# Editing a nanobody against a MaoC-like domain-containing protein

The target is a MaoC-like domain-containing protein from a Rhodospirillaceae bacterium.

Target sequence: MTNVVNDQAPFSDVIHFEDFALGDHFRYGAYEMKRDEMIAFAEQFDPEPFHLDADAAKAMGWDDLIASGPHVCSAWRRMSKDAFTAADAFVSPGWDAIRWRMPVLVGHILTVTSEVIEARPLKSRPNLGYVEFNNVIRNQHDDITTTMVTKWMIHRRSGD

Starting nanobody: EVQLVESGGGVVQPGGSLRLSCAASGFTLRNLNLYWYRQAAGIERELIASIISNGRLSYVDSVKGRFTISRDNSENTMYLQMNSLRAEDTGLYYCTAEPALYRLRNPGEGPGYWGQGTLVTVSS

Predicted complex (target, then binder):
Amino acid sequence: MTNVVNDQAPFSDVIHFEDFALGDHFRYGAYEMKRDEMIAFAEQFDPEPFHLDADAAKAMGWDDLIASGPHVCSAWRRMSKDAFTAADAFVSPGWDAIRWRMPVLVGHILTVTSEVIEARPLKSRPNLGYVEFNNVIRNQHDDITTTMVTKWMIHRRSGD
Amino acid sequence: EVQLVESGGGVVQPGGSLRLSCAASGFTLRNLNLYWYRQAAGIERELIASIISNGRLSYVDSVKGRFTISRDNSENTMYLQMNSLRAEDTGLYYCTAEPALYRLRNPGEGPGYWGQGTLVTVSS
Repeated sequence: MTNVVNDQAPFSDVIHFEDFALGDHFRYGAYEMKRDEMIAFAEQFDPEPFHLDADAAKAMGWDDLIASGPHVCSAWRRMSKDAFTAADAFVSPGWDAIRWRMPVLVGHILTVTSEVIEARPLKSRPNLGYVEFNNVIRNQHDDITTTMVTKWMIHRRSGD
Repeated sequence: EVQLVESGGGVVQPGGSLRLSCAASGFTLRNLNLYWYRQAAGIERELIASIISNGRLSYVDSVKGRFTISRDNSENTMYLQMNSLRAEDTGLYYCTAEPALYRLRNPGEGPGYWGQGTLVTVSS
């Protein structure tokens, strides 16, 4: 007799390092990739013709304008911030192994599945723990568009 | 005891409108991420609209400007207003709700309840 609701209840009001275990999976999102925002990002940070002009992208064989890779990573960051807003976070020491596996087009709706692949206390910072995630970003057709490893320092639950 | 129940589907002519409802019982929709999915015959189910816990909306291009997702916390109900319906909108429509973040019990397991859906038929 499966009771999905009890096993999938949300975290407590504040999320701490101790709330993460190796192999835990999380799902969050969504984020819509909008044409005007994609163009604005590319104008500022990644002005390739195929990120600015749909006809240029079509000339390369795409169906429409494609998103800048760094913009997709920024969309991931927005989704993760919204999802983990209750976390007592410190900072991130970086991202690894970013792979843009297929184009992200105008109108894609992105969602994320994250797996905890490392979780350990920090020896040099006893009030902090380190959590590492493998992230898979999918569009609305369940196609994997991007994978990336992300790292996070988060406060430990105070013992007193 | 936890349920999501879709309603409001039916047969409509092209250009017509329908309003789908997704009523929750046994839990409240407040602060949850809410989604509408559509499944046409012979096609995998796809996400078409969402309203996440902070109120941000998303729509696939094929429904943008025609469909509107909304939430009424006092009625514990999510809605999908579907205007200017087309033959390609025909399909089974499902709603789902999930916490903004939660631990999956098993890797790859889906997040929550899926009802039987509500059928929308646009006759052309």

All structures and binding outcomes here are computed predictions, not measurements.

1. In the nanobody's CDR3, E98 grazes target R27 and P111 rests against it. What happens with E98K and P111S together? The mutant ranks lower than the starting design, which remains the current lead. No reliable pose emerges. Lysine may be repelled by the arginine and serine may loosen the loop, but the two effects cannot be separated.

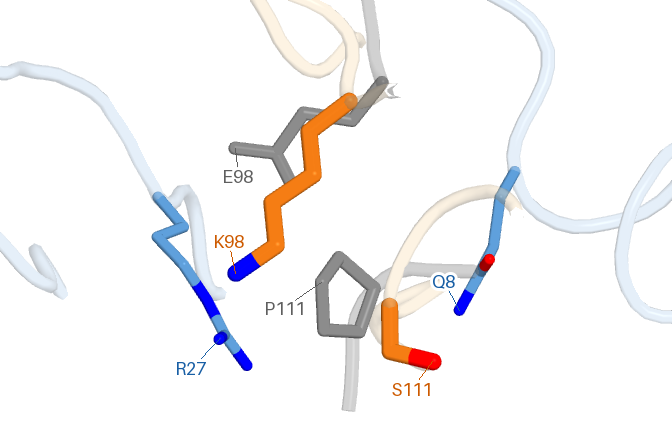
E98K and P111S overlaid on the starting pose, with old side chains in gray, new ones in orange, and target Q8 and R27 in blue. Only one of the repeated predictions is pictured each time, with dashes for its possible hydrogen bonds; a bond that most other predictions lack is treated as absent in the text.

2. I52 in CDR2 lightly contacts target G29, A30 and D82. How does I52T fare? It ranks lower and is dropped. Its placement on the target is uncertain. The larger, nonpolar isoleucine may support CDR2 in a way that threonine cannot.

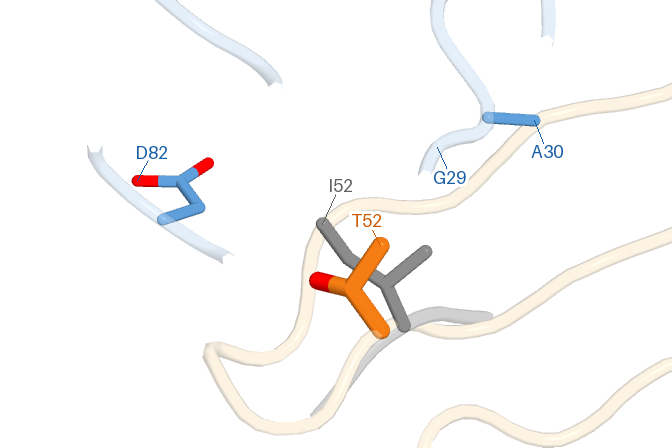
I52T with target G29, A30 and D82.

3. L57, also in CDR2, only brushes target E32. What does L57R do? This mutant ranks lower too, leaving the current lead in place. Arginine could in principle pair with the glutamate, but there is no dependable pose to show such a pair or explain the loss.

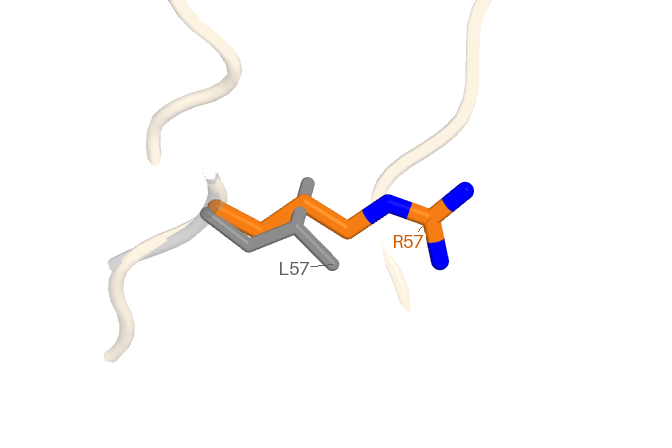
L57R, with no target residue near enough to draw.

4. In CDR3, A100 skims target R27, Y28 and A83, while L101 sits against target F11, F26, A83 and F84. What follows from A100D with L101I? The pair ranks higher and becomes the current lead. I101 keeps leucine's partners and adds target Y28, while D100 makes only glancing contacts. Elsewhere, binder S58 gains a hydrogen bond to the backbone of target E32, and binder L4 and E46 meet target V5 and Q140, respectively. The nanobody may be better seated, though neither edit can be credited alone.

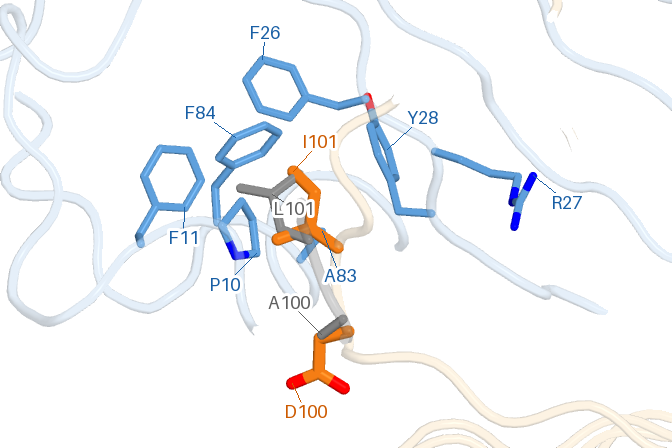
A100D and L101I with target F11, F26, Y28, A83 and F84.

5. N54 in CDR2 hydrogen-bonds to target D82, and binder E98 now forms a salt bridge with target R27. What is the effect of shortening both, with N54S and E98D? The result ranks far lower and is discarded. The complex cannot be predicted with confidence. Both edits preserve polarity, but the shorter side chains may fail to reach their partners.

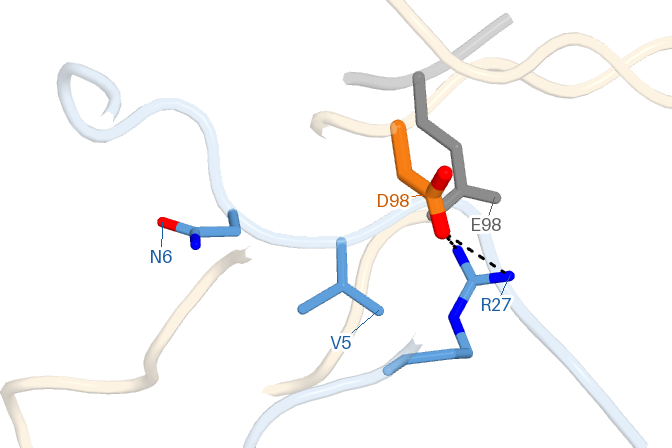
E98D with target V5, N6 and R27.

6. S58 in CDR2 bonds to the backbone of target E32 and lies against target E32 and I109. Its neighbour Y59 bonds to the same glutamate through its own backbone. How do S58Y and Y59F compare with the current lead? They rank far lower and are not kept. With no trustworthy pose, crowding by the new tyrosine is a plausible guess, since a backbone bond at position 59 should not need the side chain's hydroxyl.

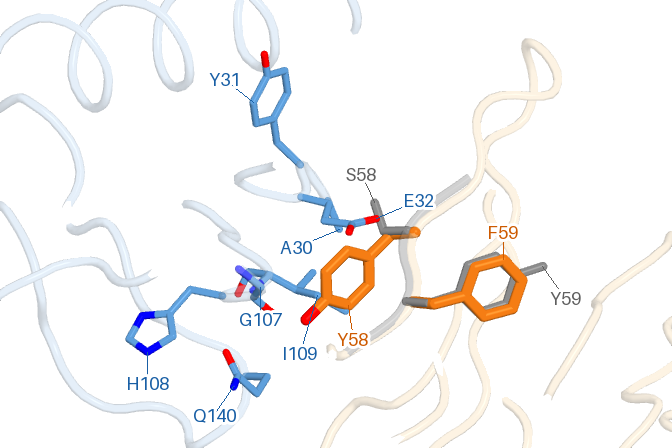
S58Y and Y59F overlaid on the lead's pose, near target Y31, E32, I109 and Q140.

7. N33 in CDR1 bonds to the backbone of target G29. In CDR3, T96 just reaches target N3, and R103 pairs with target D24 while leaning on F26. What comes of N33L, T96M and R103Y? The mutant ranks far lower, so the current lead stands. No clear binding arrangement is predicted. Leucine cannot make asparagine's side-chain hydrogen bond and tyrosine lacks arginine's charge, so either loss could matter, as could the bulk of methionine.

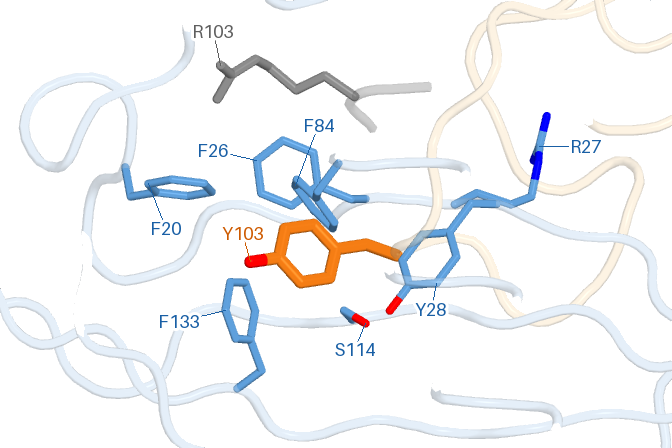
R103Y overlaid on the lead's pose, near target F20, F26, Y28 and F84.

8. Binder D100 makes faint contact with target R27, Y28, D82 and A83. Where does D100P rank? Far higher, and it becomes the current lead. P100 still only skims target R27, Y28 and A83, and binder Q116 loses its contact with target M1, so new contacts do not explain the gain. Proline may steady the loop, and removing a negative charge beside target D82 may also help.

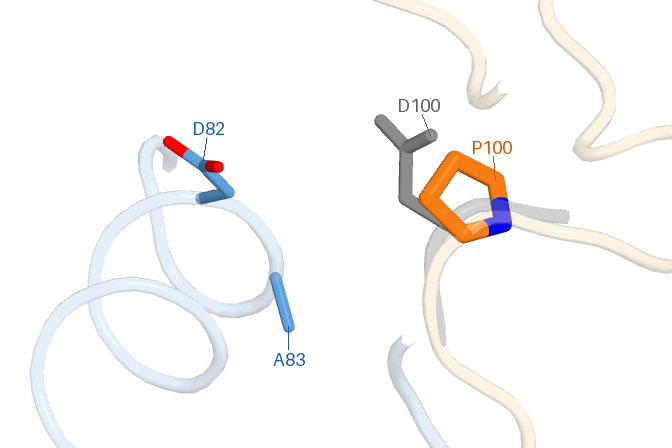
D100P with target D82 and A83.

9. In CDR3, P99 rests on target P10, R103 engages target D24 and F26, and P111 lies against target R27. What do P99V, R103K and P111Q do together? This combination ranks far lower and is set aside. Its pose is unresolved. Losing two prolines may make the loop too flexible, and lysine keeps arginine's charge without its flat, hydrogen-bonding tip.

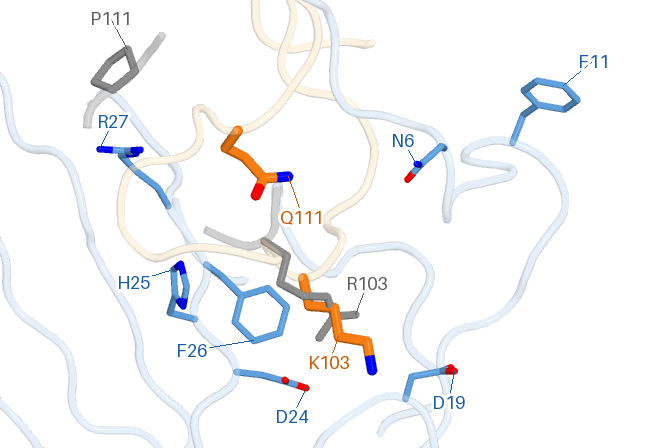
R103K and P111Q with target D19, D24, F26 and R27.

10. R56 in CDR2 forms a salt bridge with target D82 and bonds to the backbone of target A30, although it lies near the like-charged target R78. Binder S58 sits against target E32 and I109. How does R56F with S58W turn out? It ranks far lower, and neither edit is carried forward. No convincing pose is found. Any relief of repulsion is probably outweighed by the lost polar bonds, the bulk of tryptophan, or both.

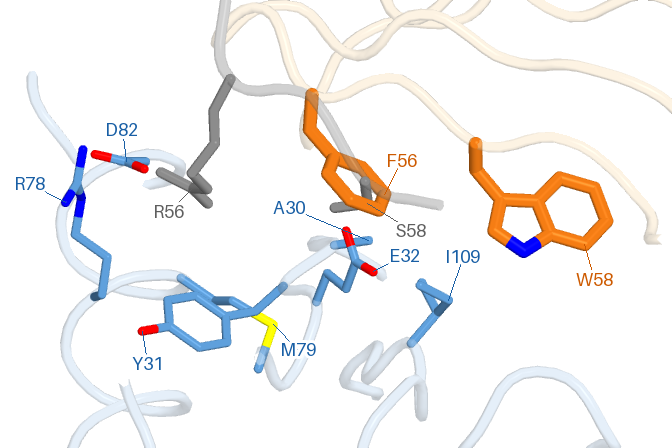
R56F and S58W with target A30, E32, R78, D82 and I109.

11. Binder S58 and R103 still hold their respective bonds to the target's E32 backbone and D24 side chain. What about S58N with R103S? The mutant ranks far lower than the current lead, which stays. It cannot be placed reliably. Serine cannot form the salt bridge, and even asparagine may be too large at position 58, but neither edit is tested alone.

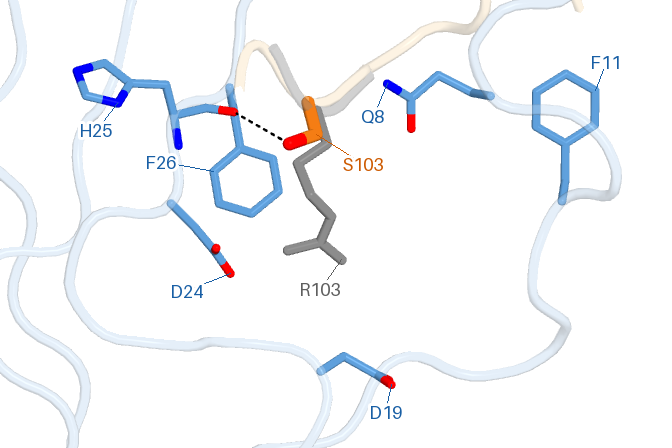
R103S with target D19, D24, H25 and F26.

12. In CDR3, E98 has its salt bridge to target R27, and P107 rests on target H25. What results from E98F and P107N? The mutant ranks higher and takes over as the current lead. Neither new residue holds a steady target contact. Binder R56 now meets target Y31, binder P99 meets target A9, and binder D61 makes a backbone bond with target G107, while binder N33 loses its bond to target G29. The benefit may be indirect, through the shape of CDR3.

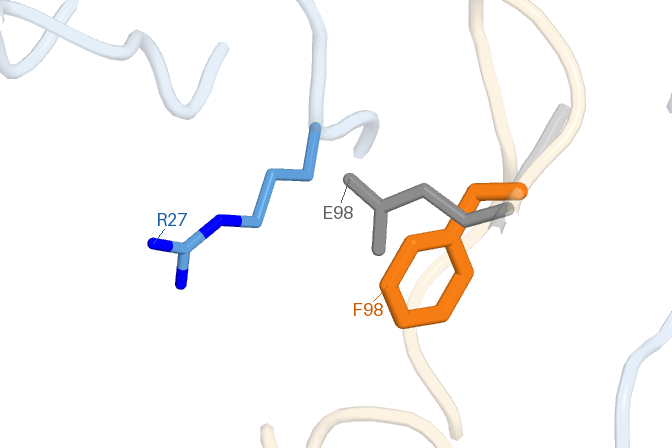
E98F with target R27.

13. Binder F98 has no lasting partner on the target, while I101 nestles among target P10, F11, F26, Y28, A83 and F84. What happens when F98E and I101L restore the starting residues? The mutant ranks lower and is dropped. E98 only grazes target R27, and L101 keeps the same patch apart from P10. Binder N33 regains its bond, but binder D61 loses its bond to target G107 and sits near the like-charged target E32. That shift may contribute, though either edit could cause it.

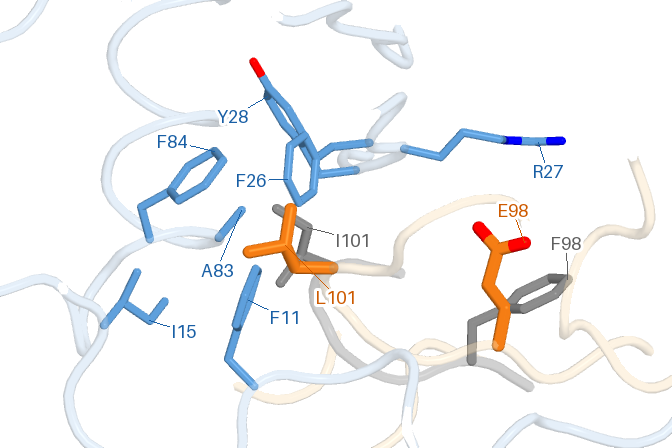
F98E and I101L with target F11, F26, R27, Y28 and F84.

14. Binder Y59 bonds through its backbone to target E32. L104 in CDR3 pairs backbones with target H25 and lies against target H25 and R27. How do Y59N and L104W fare? They rank about the same, and the current lead is retained. Both backbone bonds survive, which probably explains the tolerance. W104 adds contact with target F26, and gains elsewhere, including a bond from binder Y37 to target R27, may offset losses such as binder R103's salt bridge.

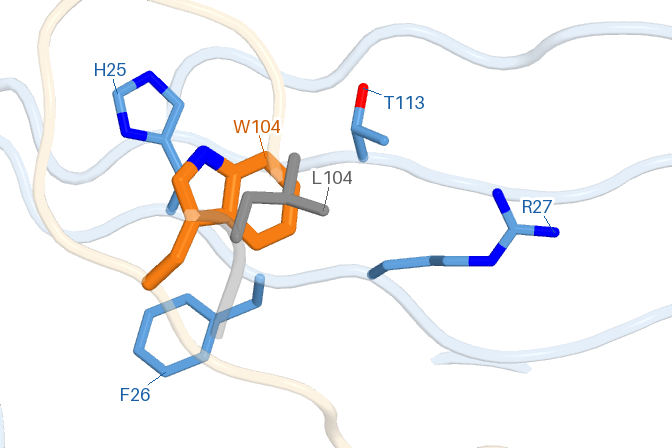
L104W with target H25, F26, R27 and T113.

15. Binder F98 still lacks a steady target contact in the current lead. What does F98E do alone? It ranks far lower, so phenylalanine stays. E98 finds no steady partner either. Binder N33 regains its bond to target G29, but binder Y35 loses its own, and binder E46 leaves target Q140 and H141. Phenylalanine may therefore help shape the binding surface. The milder drop in mutant 13 suggests that I101L cushions the loss there.

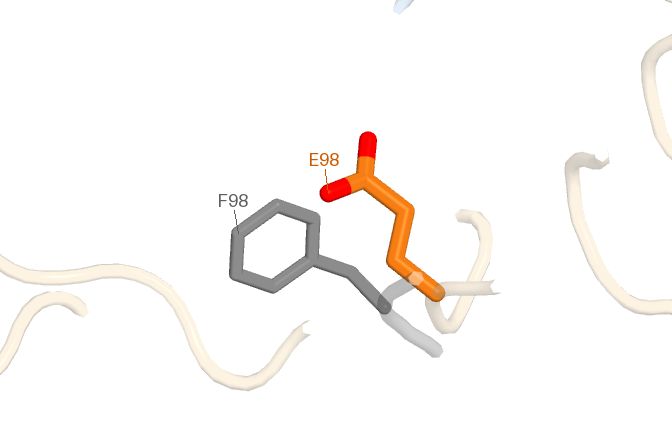
F98E, with no target residue within drawing range.

16. Y35 in CDR1 bonds to the backbone of target G29, binder I101 occupies the target's aromatic patch, and binder N107 has no regular target contact. What is the outcome of Y35E, I101L and N107P? Together they rank higher, and all three pass into the current lead. E35 forms a salt bridge with target R27, L101 stays in the patch, and P107 returns to target H25. Binder Y37 and F98 also engage target R27, and binder N33 bonds to target G29 again. Surrounding the arginine with charged, polar and aromatic partners is a likely benefit, though no edit is isolated.

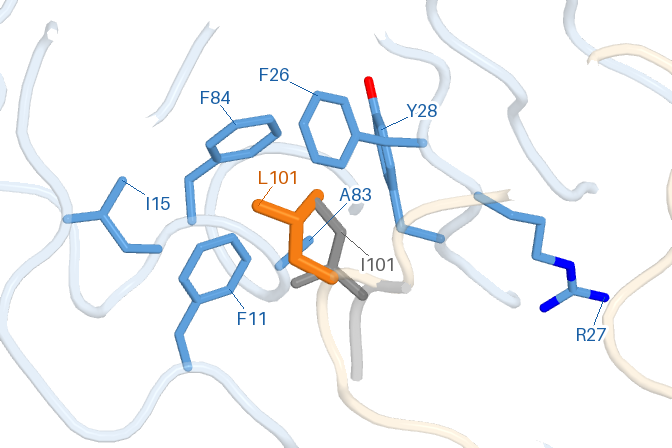
I101L with target F11, F26, Y28, A83 and F84.

17. L32 in CDR1 brushes target P10, binder N54 bonds to target D82, and binder P100 skims target R27, Y28, D82 and A83. What do L32V, N54K and P100F bring? The mutant ranks far lower and is not adopted. Its pose is too uncertain to interpret. Lysine may be too long to replace asparagine despite its complementary charge, or phenylalanine may crowd a loop that proline holds in shape.

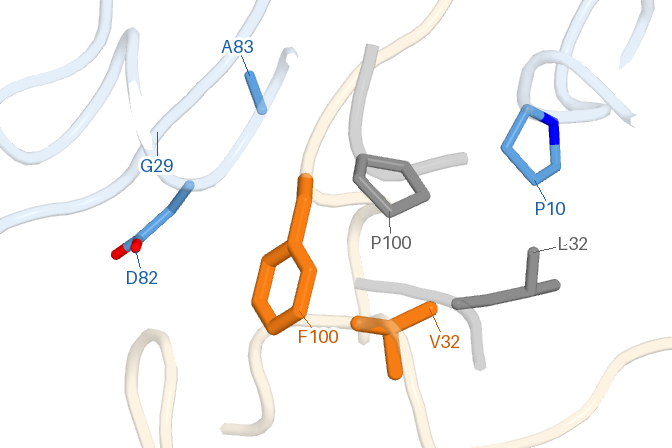
L32V and P100F with target P10, G29, D82 and A83.

18. Binder L104 pairs backbones with target H25 and lies along target H25, F26 and R27. How does L104Q compare? It ranks about level with the current lead, which is kept. Q104 preserves the same contacts. As with tryptophan in mutant 14, the backbone bond seems to matter more than the identity of the side chain.

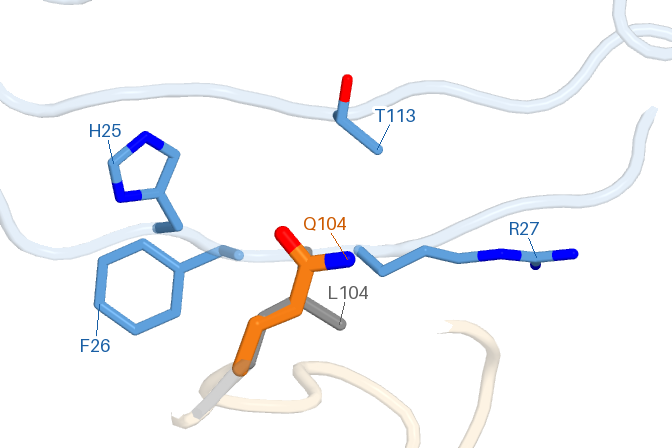
L104Q with target H25, F26, R27 and T113.

The best design overall is mutant 16, which ranks far higher than the start and has a confidently predicted interface. Its net edits are Y35E, E98F and A100P, since positions 101 and 107 return to their starting residues.

Final nanobody: EVQLVESGGGVVQPGGSLRLSCAASGFTLRNLNLEWYRQAAGIERELIASIISNGRLSYVDSVKGRFTISRDNSENTMYLQMNSLRAEDTGLYYCTAFPPLYRLRNPGEGPGYWGQGTLVTVSS

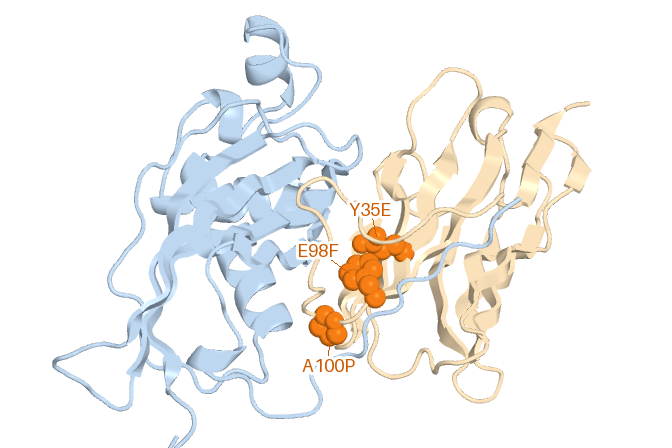
The final complex, with the target in pale blue, the nanobody in pale orange, and side chains that differ from the start as orange spheres.

The predictions favor a CDR3 that places a branched nonpolar residue, leucine or isoleucine, at position 101 against target F11, F26, Y28, A83 and F84. Nearby, they prefer proline to aspartate at binder position 100 and phenylalanine to glutamate at 98. Single edits support both preferences, which may reflect loop shape. In the best model, binder E35, Y37 and F98 surround target R27, binder R103 and R105 pair with target D24 and D7, and binder P99 and P107 rest on target P10 and H25.

In CDR2, the predictions favor keeping nonpolar I52 and L57, polar N54 and positive R56 beside target D82, and the small S58 against target E32 and I109. Binder positions 59 and 104 bond through their backbones and tolerate the replacements tried. The changes to avoid are enlarging binder S58, replacing N54, R56 or R103, and removing P99 or P111, although the evidence against each comes only from combined edits.